Designing an antibody Fv against a DUF2384 protein

The target is a DUF2384 domain-containing protein from Gammaproteobacteria, possibly a single domain of it: MFMSENVSMEELNSLLEEFFGGDRELIEQWVTTNIPILGGHQPNQLFNSSEGRSRIIQILGEMKYGETA

The starting Fv has heavy (HC) and light (LC) chains, each numbered sequentially: VH: QVQLLESGGKLVKPGGSLRLSCAASGFTLSRHSMIWIRQAPGKGLEWISYINRFSGEKIYADSLMGRFTISRDNAKNSLYLQMNSLRTEDTAVYYCARNSPILDPDGQPLFVLLHWGQGTLVTVSS VL: DIVMTQSPLSLPVTPGEPASISCRSSQSLLHSNGNNYLEWYLQKPGQSPQLLIYLASNRYSGVPDRFSGSGSGTDFTLKISRVEAEDAGVYYCMQDTQFPFTFGGGTKVEIK

Structure prediction before any mutation:
Amino acid sequence: MFMSENVSMEELNSLLEEFFGGDRELIEQWVTTNIPILGGHQPNQLFNSSEGRSRIIQILGEMKYGETA
Amino acid sequence: QVQLLESGGKLVKPGGSLRLSCAASGFTLSRHSMIWIRQAPGKGLEWISYINRFSGEKIYADSLMGRFTISRDNAKNSLYLQMNSLRTEDTAVYYCARNSPILDPDGQPLFVLLHWGQGTLVTVSS
Amino acid sequence: DIVMTQSPLSLPVTPGEPASISCRSSQSLLHSNGNNYLEWYLQKPGQSPQLLIYLASNRYSGVPDRFSGSGSGTDFTLKISRVEAEDAGVYYCMQDTQFPFTFGGGTKVEIK
């Protein structure tokens, strides 16, 4: 898990690939889904700023605990 | 396109050793947590081992009494189960499975045993 | 270990009739996040298991809507509203709230 300061778009794409096991179709599906933890917004709406990209990385890091309840 | 193919199952005498292989195709094995599950003839399914994709942490069913080791070889895109001190009760079909991400109705990712190989039969008998 | 108990062990069904399979766990499968970590699998003759239902009640993609899962905590049910010939096989529930993951003993659905 990377420390998420000044996250580039390239770094975010790499982490998405890692989290979803390289499944590009599933990544596209997820980043365009309205997510309750984002107040119903889509993850891709956070891509345009380093702060937004860091938030996505934080959310994915929290979800790793759910791989086994 | 995701495929898992187990091999190496055969007849072995009690006390013997055997290594099972699981060849993965259509995906990079090291990016996924992997699991071994077995099914004795005419019986139900038993989870026996797990390896975590991030940490490499290995977890085993207590019933194995430390006799089995899960491992992987990223260069060969393959998962292995080393079985030692085999007993007649280890007779089973052995499956490898991938703990695969899916999205729930709220778009939240979760991991389920979605992809299974076809299994390889291990028989432990005198 | 969490013990998973299925009933019945064998369920002969006439095509077109409903089927109901029970699964009970020795501990609650309800996580603090509100999800019940209970899956249903079907193992058709000569095949490996395939996922039908995840998180107690959600049909996996491509699973016919005649399959439905329900329940919470320790008591879960899989229903097939109208059984078809291709539904024959052994049905398993499984918990993945904690290691070791444990399966029910299975319910063999036979088409008569």
């Amino acid at each position: 898990m990377f420390m998420s300061e000044n996250v580039s778009m390239e770094e975010l794409n790499s982490l998405l690939e890692e989290f979803f096991g390289g499944d590009r179709e599933l990544i596209e599906q997820w980043v365009t889904t309205n997510i309750p933890i984002l107040g119903g917004h889509q993850p891709n709406q956070l891509f345009n700023s380093s702060e937004g990209r860091s938030r996505i990385i934080q959310i994915l890091g929290e979800m790793k605990y759910g791989e086994t309840a | 396109q995701v495929q898992l193919l187990e091999s190496g199952g055969k007849l072995v005498k009690p006390g013997g050793s055997l290594r099972l292989s699981c060849a993965a195709s259509g995906f990079t094995l090291s990016r996924h947590s992997m699991i071994w599950i077995r099914q004795a003839p005419g019986k139900g399914l038993e989870w026996i081992s797990y390896i975590n994709r991030f940490s490499g942490e290995k977890i085993y069913a207590d019933s194995l009494m430390g006799r089995f080791t899960i491992s992987r070889d990223n260069a060969k895109n393959s998962l292995y189960l080393q079985m030692n001190s085999l007993r007649t009760e280890d007779t089973a079909v052995y499956y490898c499975a991938r703990n695969s991400p899916i999205l729930d109705p709220d778009g939240q990712p979760l991991f389920v045993l979605l992809h299974w190989g076809q299994g390889t039969l291990v028989t432990v008998s005198s | 270990d969490i013990v998973m108990t299925q009933s019945p062990l064998s369920l002969p069904v006439t095509p077109g009739e409903p089927a109901s399979i029970s699964c009970r766990s020795s501990q609650s499968l309800l996580h603090s996040n509100g999800n019940n970590y209970l899956e249903w699998y079907l193992q058709k003759p000569g095949q490996s298991p395939q996922l039908l239902i995840y998180l107690a009640s959600n049909r996996y993609s491509g699973v016919p809507d005649r399959f439905s899962g329900s329940g919470s905590g320790t008591d879960f049910t899989l229903k097939i509203s109208r059984v078809e010939a291709e539904d024959a096989g052994v049905y398993y529930c499984m918990q993945d709230t904690q290691f070791p993951f444990t399966f029910g003993g299975g319910t063999k659905v036979e088409i008569k």

All structures here are predicted, and every binding outcome is computed from their interfaces rather than measured.

Due to the replacements HC Q108L and LC F99G, the predicted interaction is reinforced. In CDR-H3, Q108 only grazes target I35, P36 and M63, whereas leucine rests against I37 and M63, plausibly a better match for these nonpolar side chains. In CDR-L3, glycine gives up the phenylalanine's contact with target T68, while nearby LC F101 gains A69. Both replacements enter the reference, the best design so far, on which each new design builds.

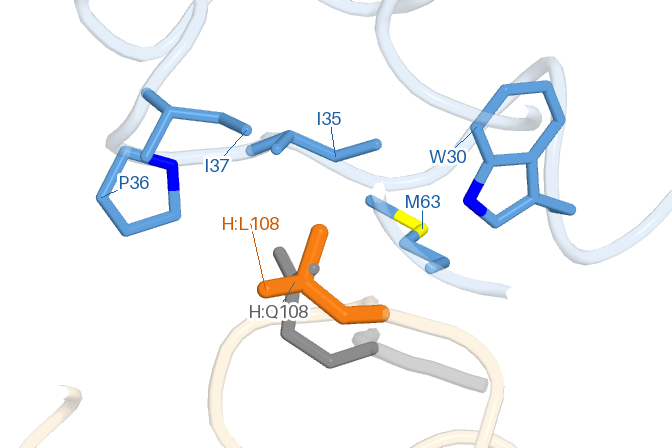
HC Q108L beside target I37 and M63, with the old side chain gray, the new one orange and target residues blue. Only one of the repeated predictions is pictured each time, with dashes for its possible hydrogen bonds; the text follows the consensus of the predictions, so the two can differ.

With HC F54L and HC P109S, predicted binding goes down sharply. In the reference, F54 of CDR-H2 lies against target E18 and K64, and P109 of CDR-H3 against F19, F20 and M63. The variant cannot be placed reliably, so its contacts are unknown. A flexible, polar serine probably suits that hydrophobic patch poorly, though the leucine may also contribute.

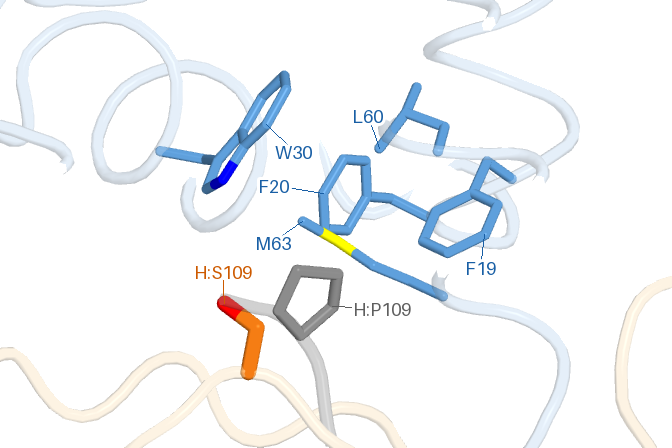
HC P109S laid onto the reference pose, near target F19, F20 and M63.

For HC N52D, HC L103I and LC H31R, the predicted effect on binding is favorable. Isoleucine in CDR-H3 keeps the leucine's contacts with target L26, Q29 and W30. In CDR-H2, aspartate loses a faint contact with target T68, and in CDR-L1 arginine brushes G66 where histidine had no stable partner. HC P109 gains target W30, while HC L108 loses I37. These small changes do not clearly explain the gain. All three replacements join the reference.

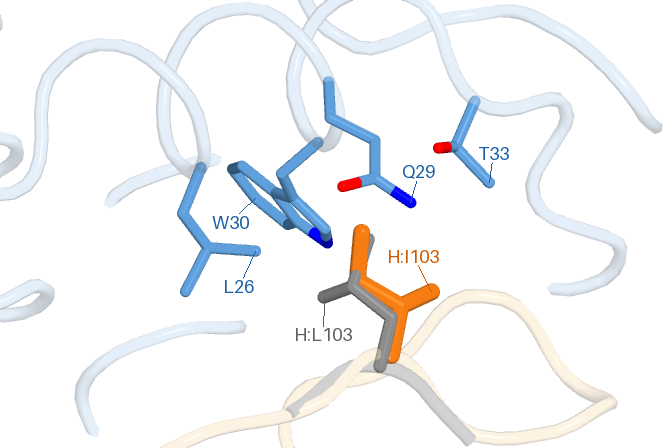
HC L103I beside target L26, Q29 and W30.

Placing HC N99Y and LC Y37F within the binding loops strongly disfavors predicted binding. In CDR-H3, N99 only skims target E67, whereas tyrosine lies against Y65. Neither LC residue, in CDR-L1, holds a steady contact. The pose shifts, HC S33 and F111 lose target E67, and HC Y50 loses A69. The bulky tyrosine may win its contact at its neighbors' expense.

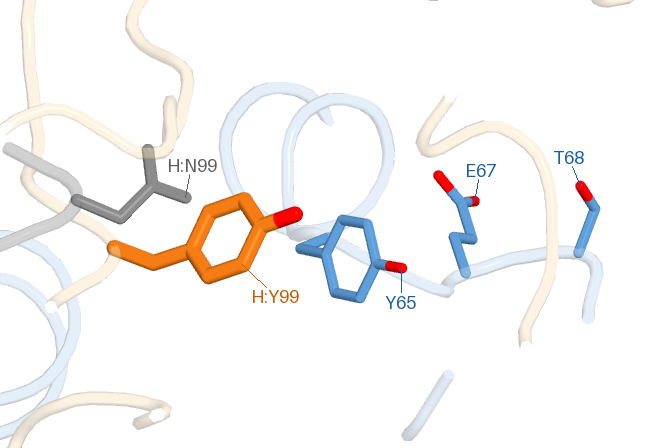
HC N99Y near target Y65 and E67.

Due to HC R53G, HC F54L and HC G107L, the modelled interaction is severely undermined. In CDR-H2, R53 hydrogen-bonds to the backbone of target E18 and F19 and forms a salt bridge with E67, which glycine cannot reproduce. HC F54 again loses its ring, and leucine may distort CDR-H3 where the G107 backbone bonds to target W30. No reliable pose emerges to separate these explanations.

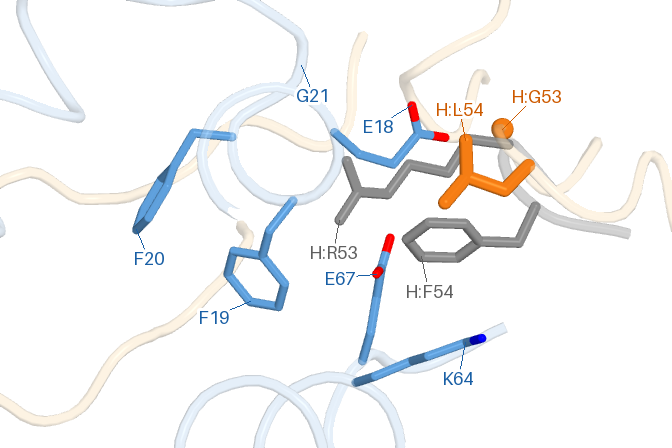
HC R53G and F54L laid onto the reference pose, near target E18, F19, K64 and E67.

With HC Y50W and HC R53K, both in CDR-H2, predicted binding goes down. Lysine keeps the hydrogen bonds to the backbone of target E18 and F19, but loses arginine's packing against F19 and its salt bridge with E67. Tryptophan trades the tyrosine's contact with target A69 for a glancing one with E67. LC F101 also loses target A69, although HC F54 gains F19. Preserving charge and aromatic character need not preserve contacts.

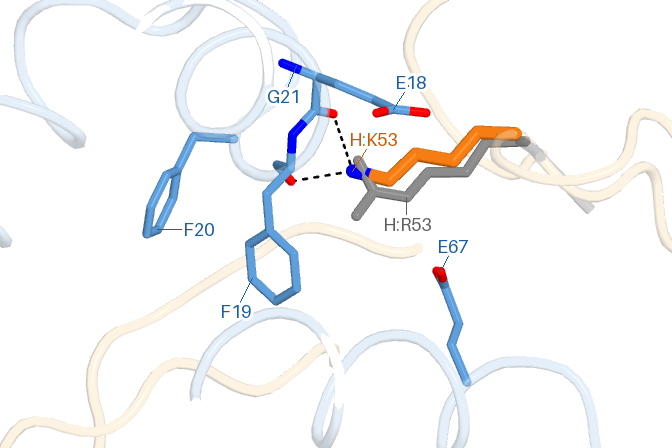
HC R53K near target E18, F19 and E67.

For HC F111I and LC N35Y, the predicted effect on binding is strongly unfavorable. F111 in CDR-H3 lies against target F19 and E67, but isoleucine finds no lasting contact, and the Fv adopts a different pose. LC position 35, in CDR-L1, has no steady partner before or after. Losing the broad aromatic face is the likelier cause.

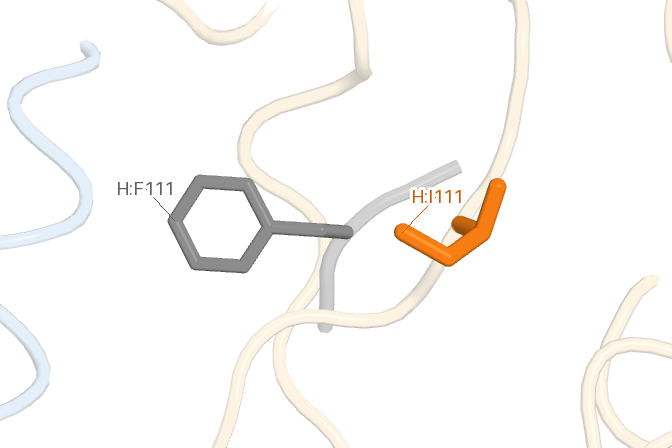
HC F111I with the old binder laid onto the new pose, where no target residue is close enough to draw.

Introducing HC Y50D and HC F111Y strongly disfavors predicted binding. Aspartate keeps only a trace of Y50's contact with target A69, and brings negative charge toward an acidic region. Y111 retains target E67 but exchanges packing against F19 for a hydrogen bond to its backbone. The new bond apparently cannot offset the combined losses.

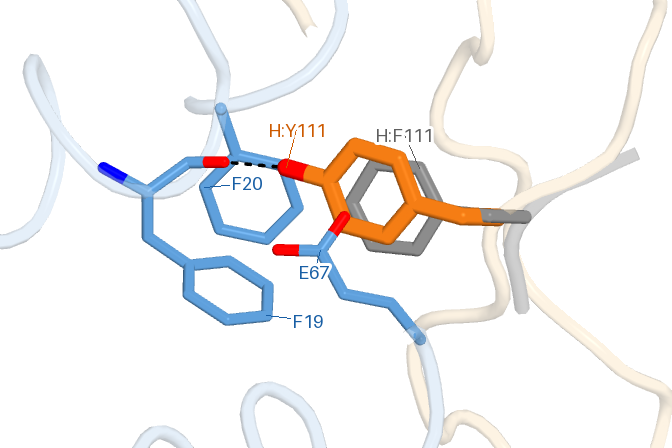
HC F111Y beside target F19 and E67.

Due to HC R31Q, HC N99S and HC G107N, the predicted interaction is greatly weakened. R31 in CDR-H1 forms a salt bridge with target E17 and lies over G21 and G22, and neutral glutamine cannot supply that charge pairing. HC N99 has only a marginal contact to lose, while asparagine may crowd the approach of HC G107 to target W30. With no dependable pose, these remain inferences.

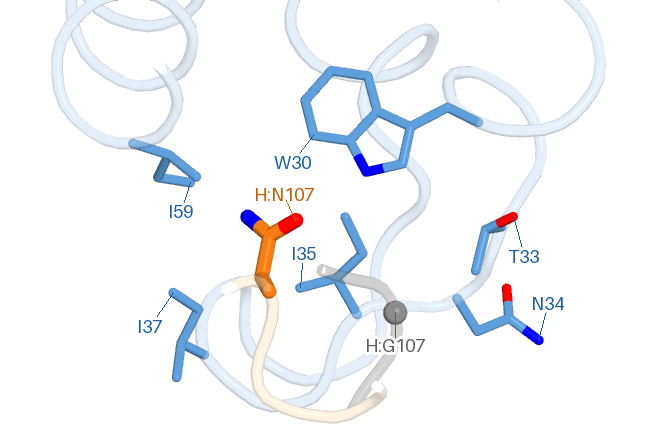
HC G107N laid onto the reference pose, near target W30, T33 and I35.

With HC S33A, HC L108A and LC T97V, predicted binding drops steeply. Alanine in CDR-H1 removes the hydroxyl that bonds to target E67, and alanine in CDR-H3 shortens the side chain covering M63. LC T97, in CDR-L3, has no stable contact to lose. The variant's placement is uncertain, but the HC trims are the more plausible causes.

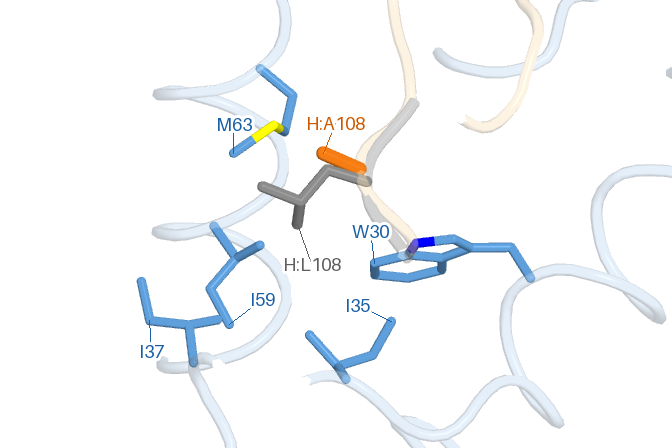
HC L108A near target I37 and M63.

For HC I103M and HC F111L, the computed effect on binding is very unfavorable. Flexible methionine replaces the branched side chain against target L26, Q29 and W30, and leucine replaces the ring against F19 and E67. No trustworthy pose results. Both side chains remain hydrophobic, suggesting that shape matters too.

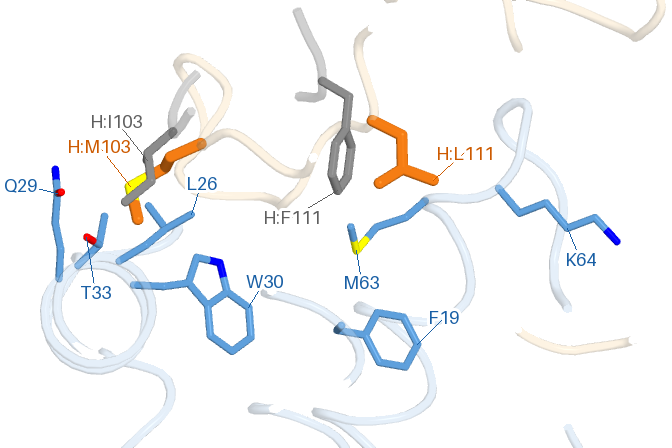
HC I103M and F111L near target F19, L26, Q29 and W30.

Placing HC R53Q, LC N35Y and LC Y37F within the binding loops favors predicted binding. Glutamine keeps the hydrogen bond to the backbone of target E18 but gives up F19 and the E67 salt bridge. The pose shifts, and two previously idle LC positions engage: Y35 meets target M63, and F37 meets M63 and Y65. HC S33 switches its hydrogen bond from target E67 to Y65, which also bonds to HC D52. HC H32 loses target G21, and HC Y50 loses A69.

Enclosing target Y65 with rings and polar partners probably outweighs these losses. Each LC replacement appeared earlier in a poorer design, so its value seems to depend on its company. All three join the reference.

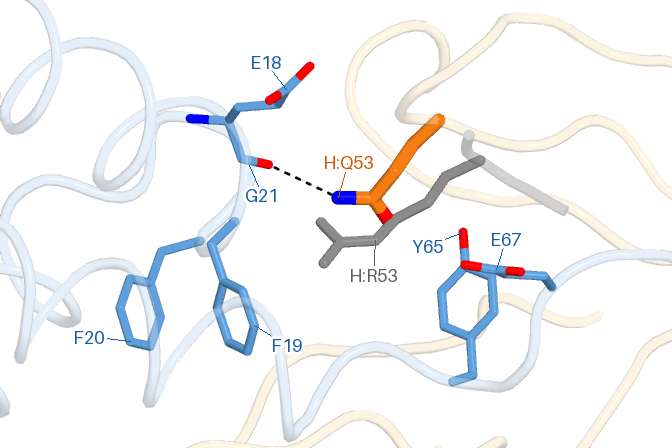
HC R53Q near target E18, F19, Y65 and E67.

Due to HC I103F, LC R31A and LC D96S, the predicted interaction is severely undermined. Phenylalanine keeps the isoleucine's partners, now target F20, L26, Q29 and W30. However, LC A31 loses arginine's hydrogen bond to the backbone of target K64, and LC S96 in CDR-L3 loses a backbone-to-backbone bond with G66. HC S33 and F54 also let go of target Y65. A looser hold on this loop likely explains the decline.

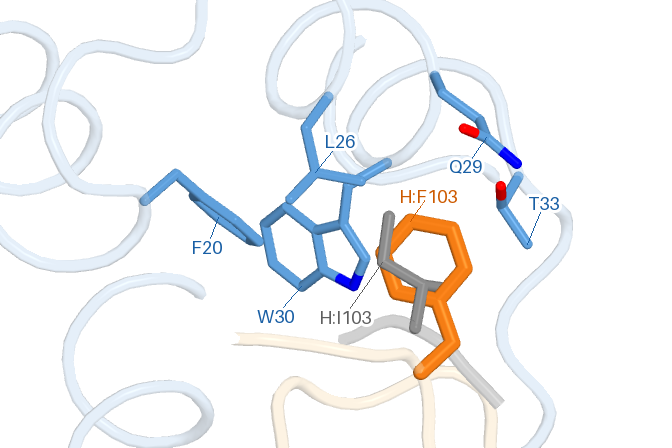
HC I103F beside target F20, L26, Q29 and W30.

With HC L108T, HC P109L and LC F37R, predicted binding falls sharply, and the complex cannot be modelled with confidence. In the reference, P109 nestles among target F19, F20, W30, I59 and L60, where the larger leucine may fit badly. Threonine and arginine put polar groups where HC L108 and LC F37 cover target M63. Any of these could be responsible.

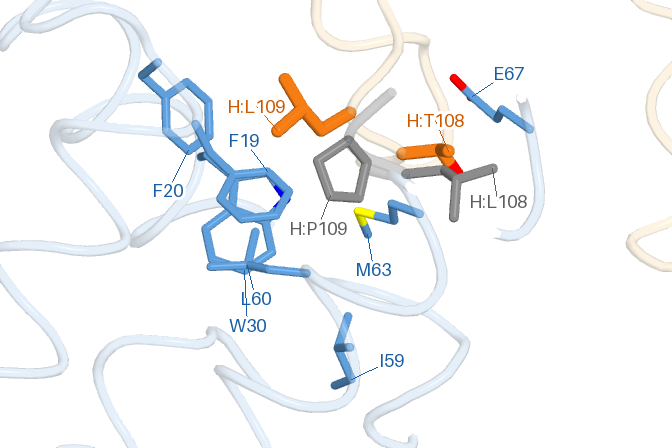
HC P109L and L108T laid onto the reference pose, near target F19, W30, L60 and M63.

For HC F54Y, HC P101V and HC F111L, the predicted effect on binding is strongly unfavorable. In the reference, both phenylalanines contact target F19, K64 and Y65, and P101 in CDR-H3 rests against F20 and L26. The variant sits differently: Y54 bonds to target D23, V101 meets E17, G22 and I27, and L111 meets R24. These contacts appear a poor substitute for the original aromatic cluster.

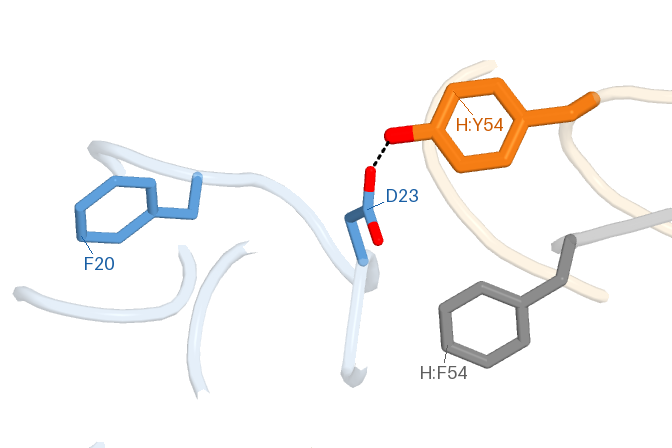
HC F54Y with the old binder laid onto the new pose, near target F20 and D23.

Introducing HC K58I and LC T97L has a roughly neutral influence on predicted binding. HC position 58, in CDR-H2, has no steady contact either way. LC L97 forms a backbone hydrogen bond with target G66, which threonine only brushed. Other gains, including HC Y50 against target T68, come with lost packing between HC S33 and target Y65. The changes seem to cancel, and the reference stands.

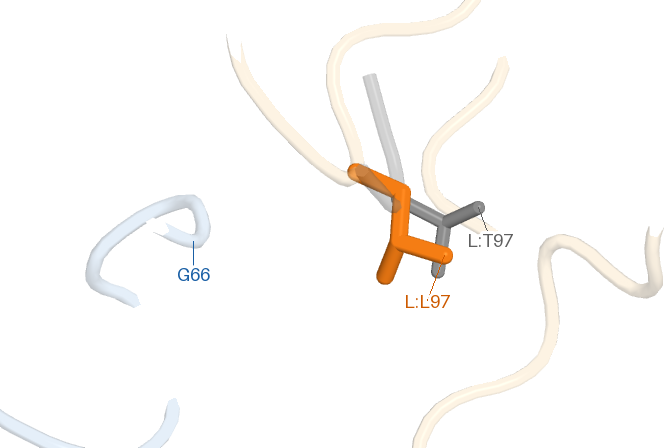
LC T97L beside target G66.

The best design carries HC N52D, R53Q, L103I and Q108L with LC H31R, N35Y, Y37F and F99G. Its interface is modelled confidently, and it is predicted to bind far better than the starting Fv.

Its sequence is: VH: QVQLLESGGKLVKPGGSLRLSCAASGFTLSRHSMIWIRQAPGKGLEWISYIDQFSGEKIYADSLMGRFTISRDNAKNSLYLQMNSLRTEDTAVYYCARNSPIIDPDGLPLFVLLHWGQGTLVTVSS VL: DIVMTQSPLSLPVTPGEPASISCRSSQSLLRSNGYNFLEWYLQKPGQSPQLLIYLASNRYSGVPDRFSGSGSGTDFTLKISRVEAEDAGVYYCMQDTQGPFTFGGGTKVEIK

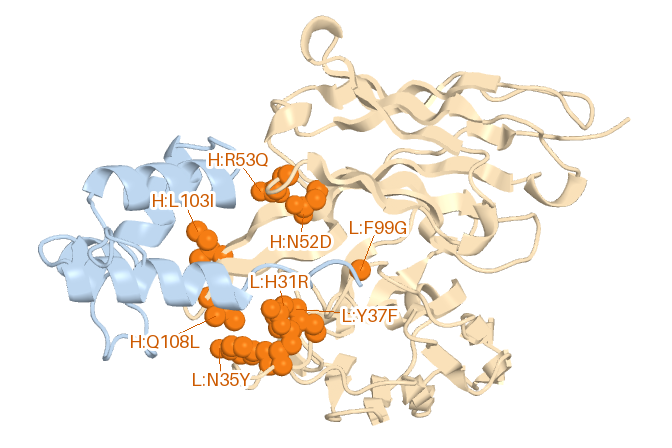
The final complex, with the target pale blue, the binder pale orange and side chains differing from the start as orange spheres.

The predictions favor a closely fitting, nonpolar CDR-H3 against target F19, F20, L26, W30, I59, L60 and M63. That means prolines at HC 101 and 109, branched aliphatic side chains at HC 103 and 108, phenylalanine at HC 111, and glycine at HC 107, whose backbone bonds to target W30.

They also favor surrounding target Y65 with rings, from HC Y50, F54 and F111 and LC F37 and F101, while HC S33 and D52 supply hydrogen bonds. LC Y35 and F37 cover target M63. At the edges, HC R31 pairs with target E17, and HC Q53 and LC N33, R31 and D96 bond to the backbone of target E18, E62, K64 and G66, respectively.

The predictions disfavor designs that replace HC F54, G107, P109 or F111, shrink HC L108, or strip away the polar anchors, though the salt bridge to target E67 is dispensable once Y65 is enclosed. Because replacements always come in groups here, these preferences are inferred from combinations.